A two-helix minibinder against a YokE-like PH domain-containing protein

The starting design is a 66-residue minibinder that lays two helices against a YokE-like PH domain-containing protein from Micrococcales. Every structure and effect on binding described here is a computed estimate, not a measurement.

Target sequence: MDGKKRDQLRAAAELQRSLRETHGDDAEAVLAQHIAETSSHSRAETSYREAMAKNRGLRFRAADANLPQQVLHPEETVYEVAVGALRSDTFPLLIVTDRRVMHVMDRLRGWTVLQEAPAASIQGAELEKRLISGRLRVHVRDGKDISMKVSEQDRTEEVAALLRHLAAGGAPPR

Starting design: DEEEEEERLEMKFEIPRAKRSVIRARKAFEASGGGEDSEVYLFNFVLALFELERLSREFVEKFILR

Backbone model:
């Protein structure tokens, strides 16, 4: 570990210790509030958080917080997020925005875009139900389908319905 | 309980995600260089540390030590 990284880790340890000494069990909440009060919230961040809030397991706020900074344009509007079948080291999502549909995966090095298609090229979508799982399939004009394995069927059907609505020329929900 | 087992499974998935968040936040903070512009990255890293510690403690207290 070089000296610069050592100094950075020391600064983090000192801040954590100071917050515990000052606020005790409230330290996490105080820090979270401070970040929220001093942060600028883009349209992408706000709309992503709202769409993600519709999914169960919203207890993963820290895991959700940096997606907009890594893959979304700040002015992009997220309409829906479908959560893929969870694995211990990945967090697959299918994200519907005003610009595109994309299939992304949270990996150790950050969010990876596996496949995406412009919103205008989306022709439809369906949830292919199976006994113990399902598959959200998005049909793309002149391209391969975007598909993602899912375990939560009701919420995913809502996302598929939005995609069909938009593909038919329907008004965006926002 | 089924409610307790559902909660146990949710926390079982939450802890690995929290660990990933710590790793990612540390790397972002390291990449920021540690100057004045890096303060937000420092705060996010420390927040991720608190979150992981809380989830780990809650799991141990609720499902290991009970």
């Amino acid at each position: 570990m070089d000296g610069k990284k050592r100094d950075q880790l020391r600064a983090a340890a000192e801040l954590q210790r100071s917050l515990r000494e000052t606020h005790g069990d409230d330290a996490e909440a105080v820090l979270a509030q401070h970040i929220a009060e001093t942060s600028s919230h883009s349209r992408a961040e706000t709309s992503y958080r709202e769409a993600m809030a519709k999914n169960r397991g919203l207890r993963f706020r820290a895991a959700d917080a940096n997606l907009p900074q890594q893959v979304l344009h700040p002015e992009e509007t997220v309409y829906e997020v479908a959560v893929g079948a969870l694995r211990s080291d990945t967090f697959p999502l299918l994200i519907v925005t005003d610009r595109r549909v994309m299939h992304v995966m949270d990996r150790l090095r950050g969010w990876t875009v596996l496949q995406e298609a412009p919103a205008a090229s989306i022709q439809g979508a369906e949830l292919e139900k199976r006994l113990i799982s399902g598959r959200l399939r998005v049909h793309v004009r002149d391209g391969k389908d975007i598909s993602m394995k899912v375990s939560e069927q009701d919420r995913t059907e809502e996302v598929a319905a939005l995609l069909r609505h938009l593909a038919a020329g329907g008004a965006p929900p926002r | 309980d089924e409610e307790e087992e559902e909660e146990r499974l949710e926390m079982k998935f939450e802890i690995p995600r929290a660990k990933r968040s710590v790793i990612r936040a540390r790397k972002a903070f390291e990449a920021s260089g540690g100057g004045e512009d890096s303060e937000v990255y420092l705060f996010n890293f420390v927040l991720a540390l608190f979150e992981l510690e809380r989830l780990s403690r809650e799991f141990v207290e609720k499902f290991i030590l009970r």

The binder's second helix rests Leu42, Phe43, Phe45, Val46, Leu47 and Phe50 on a largely nonpolar helical surface that includes target Ala12, Leu15, Leu31 and Ile35. Its first helix crosses the loops and strands around target Phe60, Phe91 and Asp106, then reaches target Lys5 and Gln8. Each trial starts from the best design so far and is compared with it.

With p.Pro16His, the first trial, the modelled complex seems about as tightly bound as before. Proline in the first helix only grazes target Ser88, whereas histidine rests against it and hydrogen-bonds to its backbone. Binder Ser21 meanwhile loses its bond to target Ala63, perhaps offsetting the gain. Proline stays.

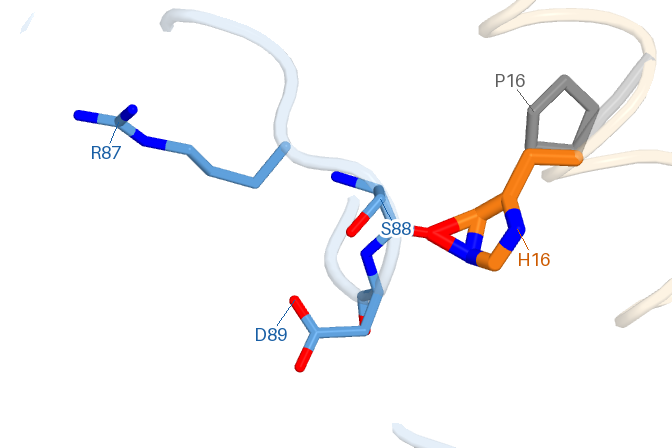
The p.Pro16His site beside target Arg87, Ser88 and Asp89, with the old side chain gray, the new one orange and target residues blue. Dashes in these pictures mark polar contacts in a single prediction; the description keeps to bonds found in a majority of the models.

In predicted binding, trial 2, combining p.Ser21Gly, p.Phe29Tyr and p.Phe50Gln, is a large step backward. No reliable pose emerges, so only the old contacts offer clues. Binder Phe50 spans target Leu19, Ala27, Leu31 and their neighbours, a patch that polar glutamine probably covers poorly. Glycine may also loosen the first helix.

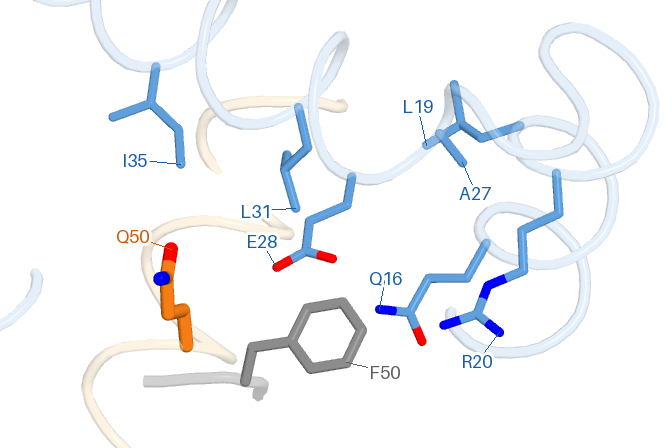
The p.Phe50Gln site among target Gln16, Leu19, Ala27 and Leu31.

Trial 3 brings p.Glu7Tyr, p.Phe45Val and p.Leu47Phe, and predicted affinity falls sharply. Again the binder cannot be placed with confidence. Valine may fall short of target Leu9 and Ala12, while phenylalanine may crowd the space that leucine fills against target Leu31, Ala32 and Ile35.

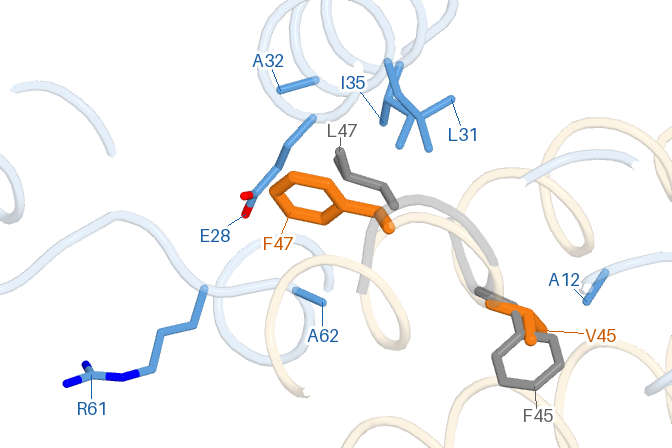
The p.Leu47Phe and p.Phe45Val sites with target Ala12, Leu31, Ala32 and Ile35.

Under p.Leu49Met, in trial 4, computed binding is essentially unaffected. Both side chains lie against target Gln16, so these similarly sized nonpolar residues seem to do the same job. The starting design remains in place.

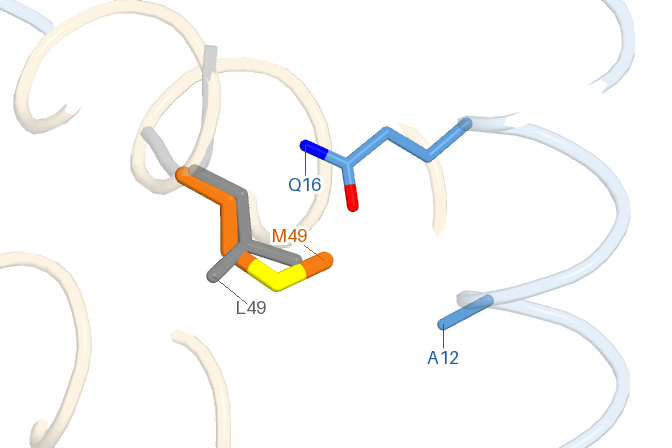
The p.Leu49Met site near target Ala12 and Gln16.

In trial 5, p.Arg17Tyr yields a binder predicted to grip the target more firmly. Arginine in the first helix touches target Phe60, Leu86 and Phe91. Tyrosine keeps both aromatic neighbours, adds target Ala63 and Thr90, and hydrogen-bonds to target Asp106. A ring tipped with a hydroxyl appears well suited to an aromatic pocket containing a carboxylate. The mutation is carried forward.

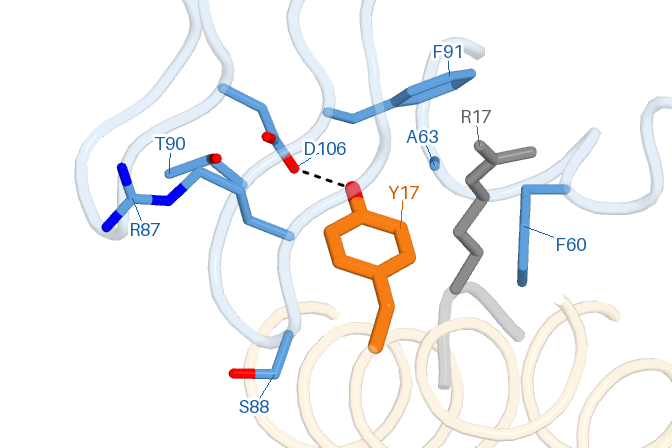
The p.Arg17Tyr site among target Phe60, Thr90, Phe91 and Asp106.

Trial 6 looks at p.Ala18Val, p.Glu30Asn and p.Glu51Asp, and the prediction is greatly reduced binding, with no dependable pose. Binder Glu51 reaches from the second helix to the backbone of target Arg61 and Ala62, which the shorter aspartate may miss. Valine, near target Phe60, also favors helices less than alanine does. The trial cannot separate these possibilities.

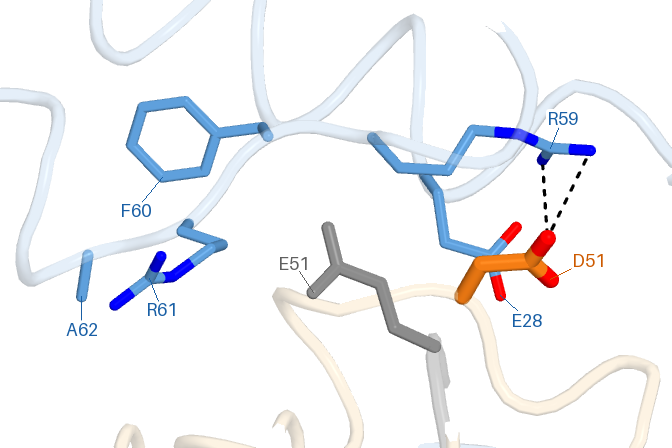
The p.Glu51Asp site beside target Phe60, Arg61 and Ala62.

With p.Glu10Gln, p.Phe13Asn and p.Phe29Tyr, in trial 7, the modelled complex seems more tightly bound. Binder Tyr29 preserves phenylalanine's contacts with target Gln8 and adds a hydrogen bond to that residue's backbone. Binder Gln10 and Asn13, like their predecessors, hardly engage the target. The new bond is a plausible contributor, though no mutation is isolated. All three are kept.

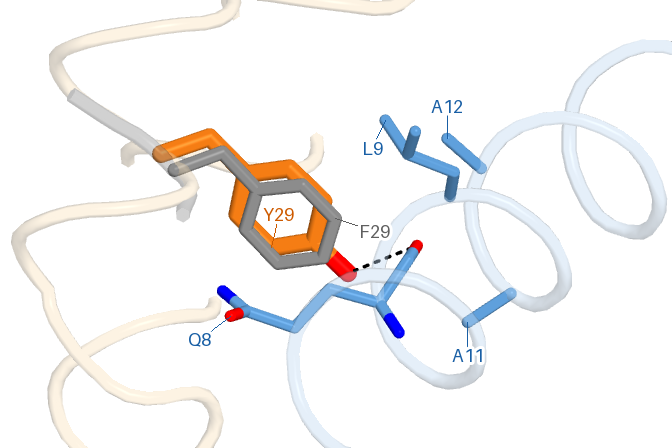
The p.Phe29Tyr site beside target Gln8, Leu9 and Ala12.

In terms of predicted binding, trial 8, with p.Glu14Asp, p.Arg20Lys and p.Val46Ala, is a step backward. The first two preserve a salt bridge to target Arg59 and contact with target Asp89, respectively. Binder Val46, however, fits among target Ala12, Leu15, Gln16 and Leu31, and alanine reaches only Leu15, probably leaving a gap. Binder Tyr29 also loses its bonds to target Gln8.

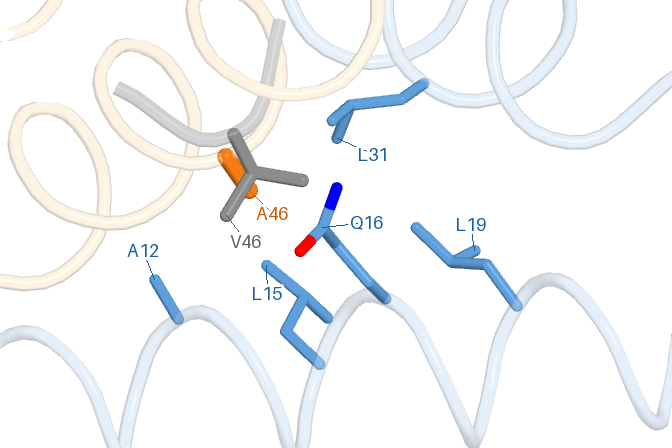
The p.Val46Ala site among target Ala12, Leu15, Gln16 and Leu31.

Trial 9 brings p.Gln10Tyr, p.Tyr17His, p.Val46Ile and p.Glu51Leu, and predicted affinity drops steeply. Histidine still bonds to target Asp106, but its smaller ring loses much of the pocket, including target Phe60 and Thr90. Leucine gives up glutamate's hydrogen bond to the backbone of target Arg61. These losses may matter most, since isoleucine retains valine's partners and binder Tyr10 gains target Leu86.

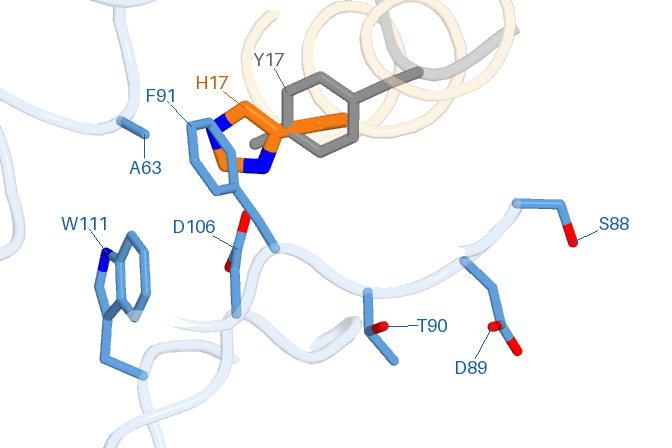
The p.Tyr17His site near target Thr90, Phe91 and Asp106.

Under p.Lys27Met, p.Phe43Leu and p.Val46Trp, in trial 10, computed binding is much worse. Despite its size, tryptophan touches only target Ala12, suggesting that it cannot enter valine's niche. Binder Leu43 loses the ring's contact with target His34. Methionine newly reaches target Leu108, evidently without compensating.

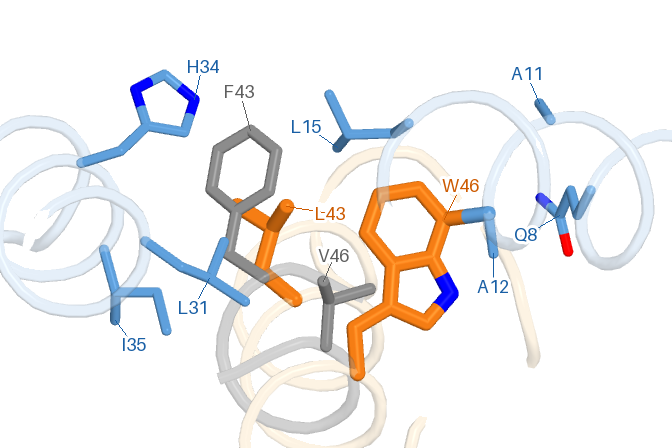
The p.Val46Trp and p.Phe43Leu sites with target Ala12, Leu15, Leu31 and His34.

In trial 11, p.Tyr17Phe, p.Phe43Leu, p.Asn44Leu and p.Glu51Gln yield a binder expected to hold the target less firmly. Lacking the hydroxyl, binder Phe17 makes no bond to target Asp106, and binder Leu43 again loses target Leu15 and His34. Either could explain the decline, as binder Leu44 settles against target Ile35 and binder Gln51 retains the bond to target Arg61.

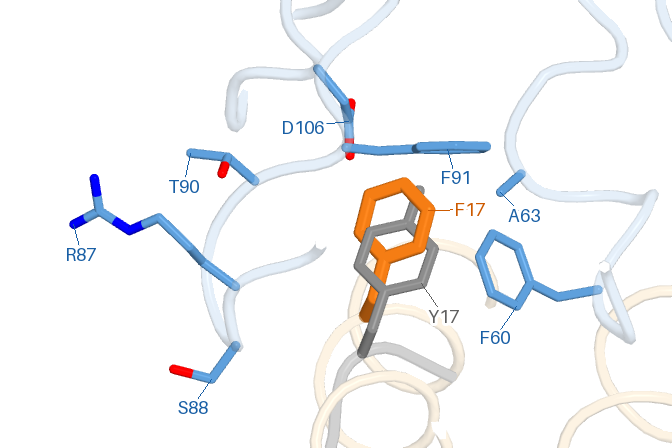
The p.Tyr17Phe site among target Phe60, Phe91 and Asp106.

Trial 12 looks at p.Glu30Asn alone, and the prediction is little change in binding. Asparagine leans on target Lys5 just as glutamate does, and it is not adopted. This points toward the other mutations as the trouble in trial 6, although the surrounding design has since changed.

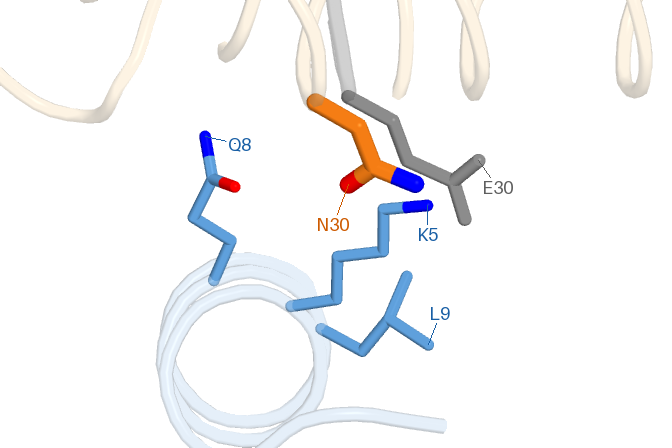
The p.Glu30Asn site beside target Lys5, Gln8 and Leu9.

With p.Tyr17Arg, p.Asn44Leu and p.Glu51Gln, in trial 13, the modelled complex seems more loosely bound. Arginine forfeits the bond to target Asp106 and puts its positive charge near target Arg61. Leucine again meets target Ile35, and glutamine bonds to target Glu28 and Ala62. Given trial 5, removing tyrosine is the likeliest cause.

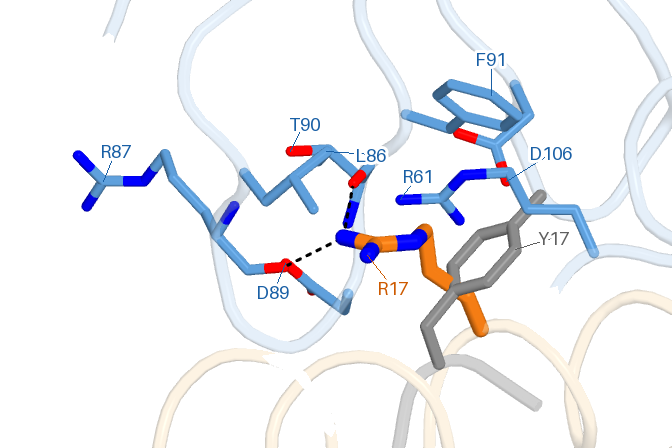
The p.Tyr17Arg site near target Arg61, Phe91 and Asp106.

For predicted binding, p.Arg54Tyr in trial 14 is a setback. Both side chains extend from the second helix to target Glu28, but only arginine forms a salt bridge with it. Because the mutation comes alone, it offers good evidence that charge matters here beyond simple contact.

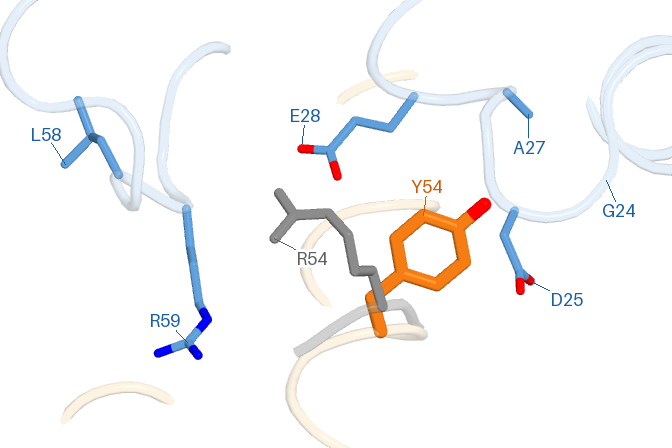
The p.Arg54Tyr site beside target Glu28 and Arg59.

Trial 15 brings p.Arg24Glu, p.Ala48Val, p.Leu49Ile and p.Glu58Phe, and predicted affinity goes down. Reversing the charge at binder position 24 removes a salt bridge to target Asp106, and phenylalanine removes another to target Arg59. Valine gains contact with target Ala62 while isoleucine withdraws from target Gln16. The lost charge pairs are a reasonable explanation.

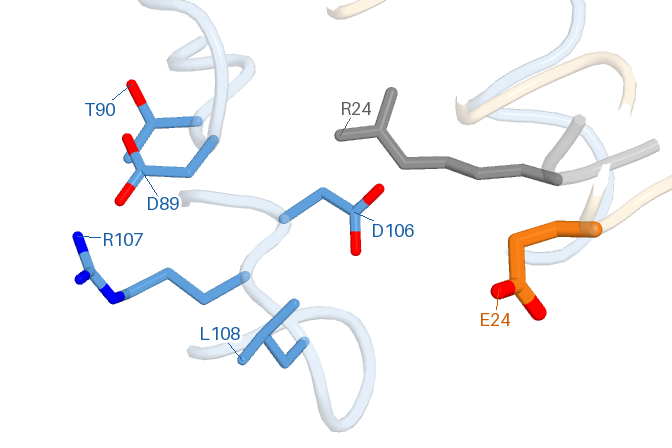
The p.Arg24Glu site near target Asp106 and Arg107.

Under p.Glu14Tyr, p.Ser21Trp, p.Val46Ile and p.Ala48Val, in trial 16, computed binding is far worse. Tyrosine gives up the salt bridge to target Arg59, and isoleucine loses target Leu15. Tryptophan and valine both gain target Phe60, and tryptophan bonds to target Asp106, yet binder Phe45 and Phe50 lose contacts elsewhere. The added bulk may shift the whole binder.

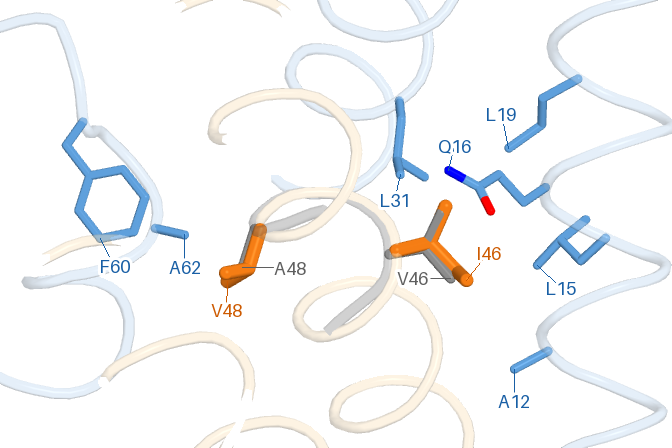
The p.Val46Ile and p.Ala48Val sites with target Leu15, Leu31, Phe60 and Ala62.

In trial 17, p.Ser21Gln, p.Glu30Leu, p.Glu51Gln and p.Glu53Gln yield a binder predicted to grip more firmly. Binder Gln21 rests on target Ala63, which serine only brushes, and leucine extends glutamate's contact with target Lys5 to Gln8 and Leu9. Binder Gln51 keeps the bond to the backbone of target Arg61, while binder Gln53 trades a salt bridge with target Arg20 for a hydrogen bond. Fuller packing and less negative charge near target Glu28 may both help, but the credit belongs to the set. All four are carried forward.

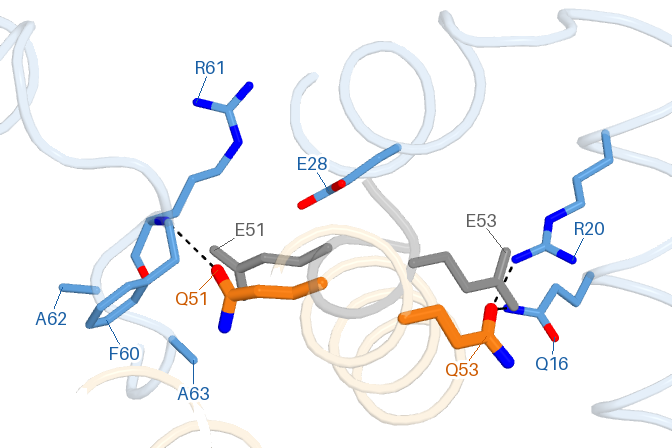
The p.Glu51Gln and p.Glu53Gln sites with target Gln16, Arg20, Glu28 and Arg61.

Trial 18 looks at p.Glu6Gln, p.Glu7Asp, p.Gln10Asp and p.Leu49Phe, and the prediction is reduced binding. Binder Gln6 and Asp7 keep the old partners, binder Asp10 exchanges target Leu86 for a bond to target Ser151, and phenylalanine meets target Gln16. Binder Gln53 loses its bond to that same glutamine, but the contacts do not clearly explain the result.

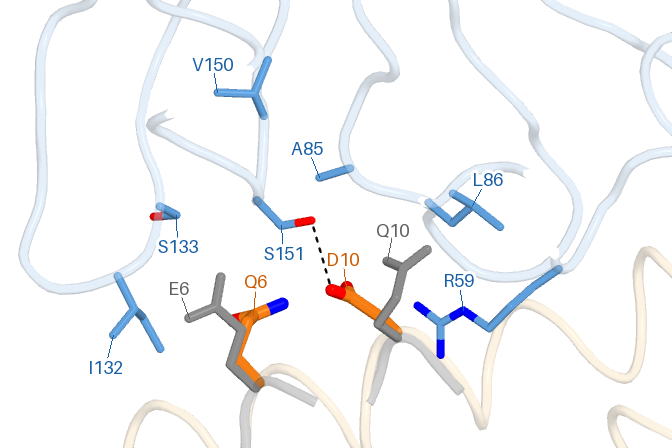
The p.Gln10Asp and p.Glu6Gln sites with target Leu86, Ile132 and Ser151.

The best design overall comes from trial 17 and is predicted to bind far better than the start, with a confidently modelled interface. It carries p.Glu10Gln, p.Phe13Asn, p.Arg17Tyr, p.Ser21Gln, p.Phe29Tyr, p.Glu30Leu, p.Glu51Gln and p.Glu53Gln.

Final design: DEEEEEERLQMKNEIPYAKRQVIRARKAYLASGGGEDSEVYLFNFVLALFQLQRLSREFVEKFILR

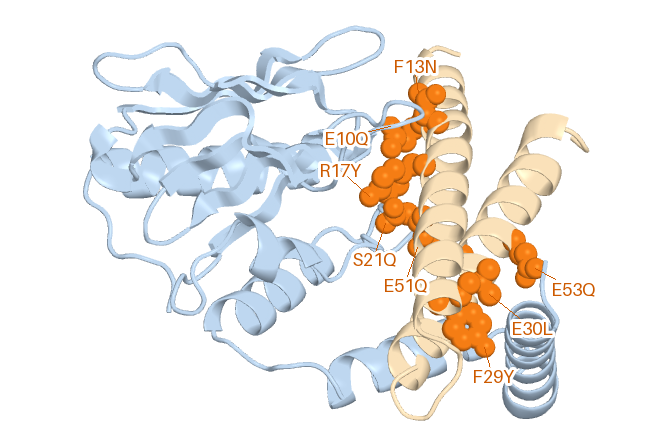
The final complex, with the target pale blue, the binder pale orange and side chains that differ from the start as orange spheres.

Against this target, the predictions favor a closely fitted nonpolar face on the binder's second helix: Leu42, Phe43, Phe45, Val46, Leu47 and Phe50. Every trial altering that face fares worse, including those with smaller or larger residues at position 46, though always alongside other mutations. On the first helix, the clearest preference is tyrosine at 17, with its ring against target Phe60 and Phe91 and its hydroxyl at target Asp106.

Around these anchors, the predictions favor binder Arg54 opposite target Glu28 and, less certainly, binder Arg24 opposite target Asp106 and binder Glu14 opposite target Arg59. Grouped mutations also support binder Tyr29 and Leu30 near target Gln8, and glutamine or glutamate at 51 to reach the backbone of target Arg61. They argue against resizing the nonpolar core, stripping position 17 of its ring or hydroxyl, breaking those charge pairs, or adding bulk merely because it makes new contacts.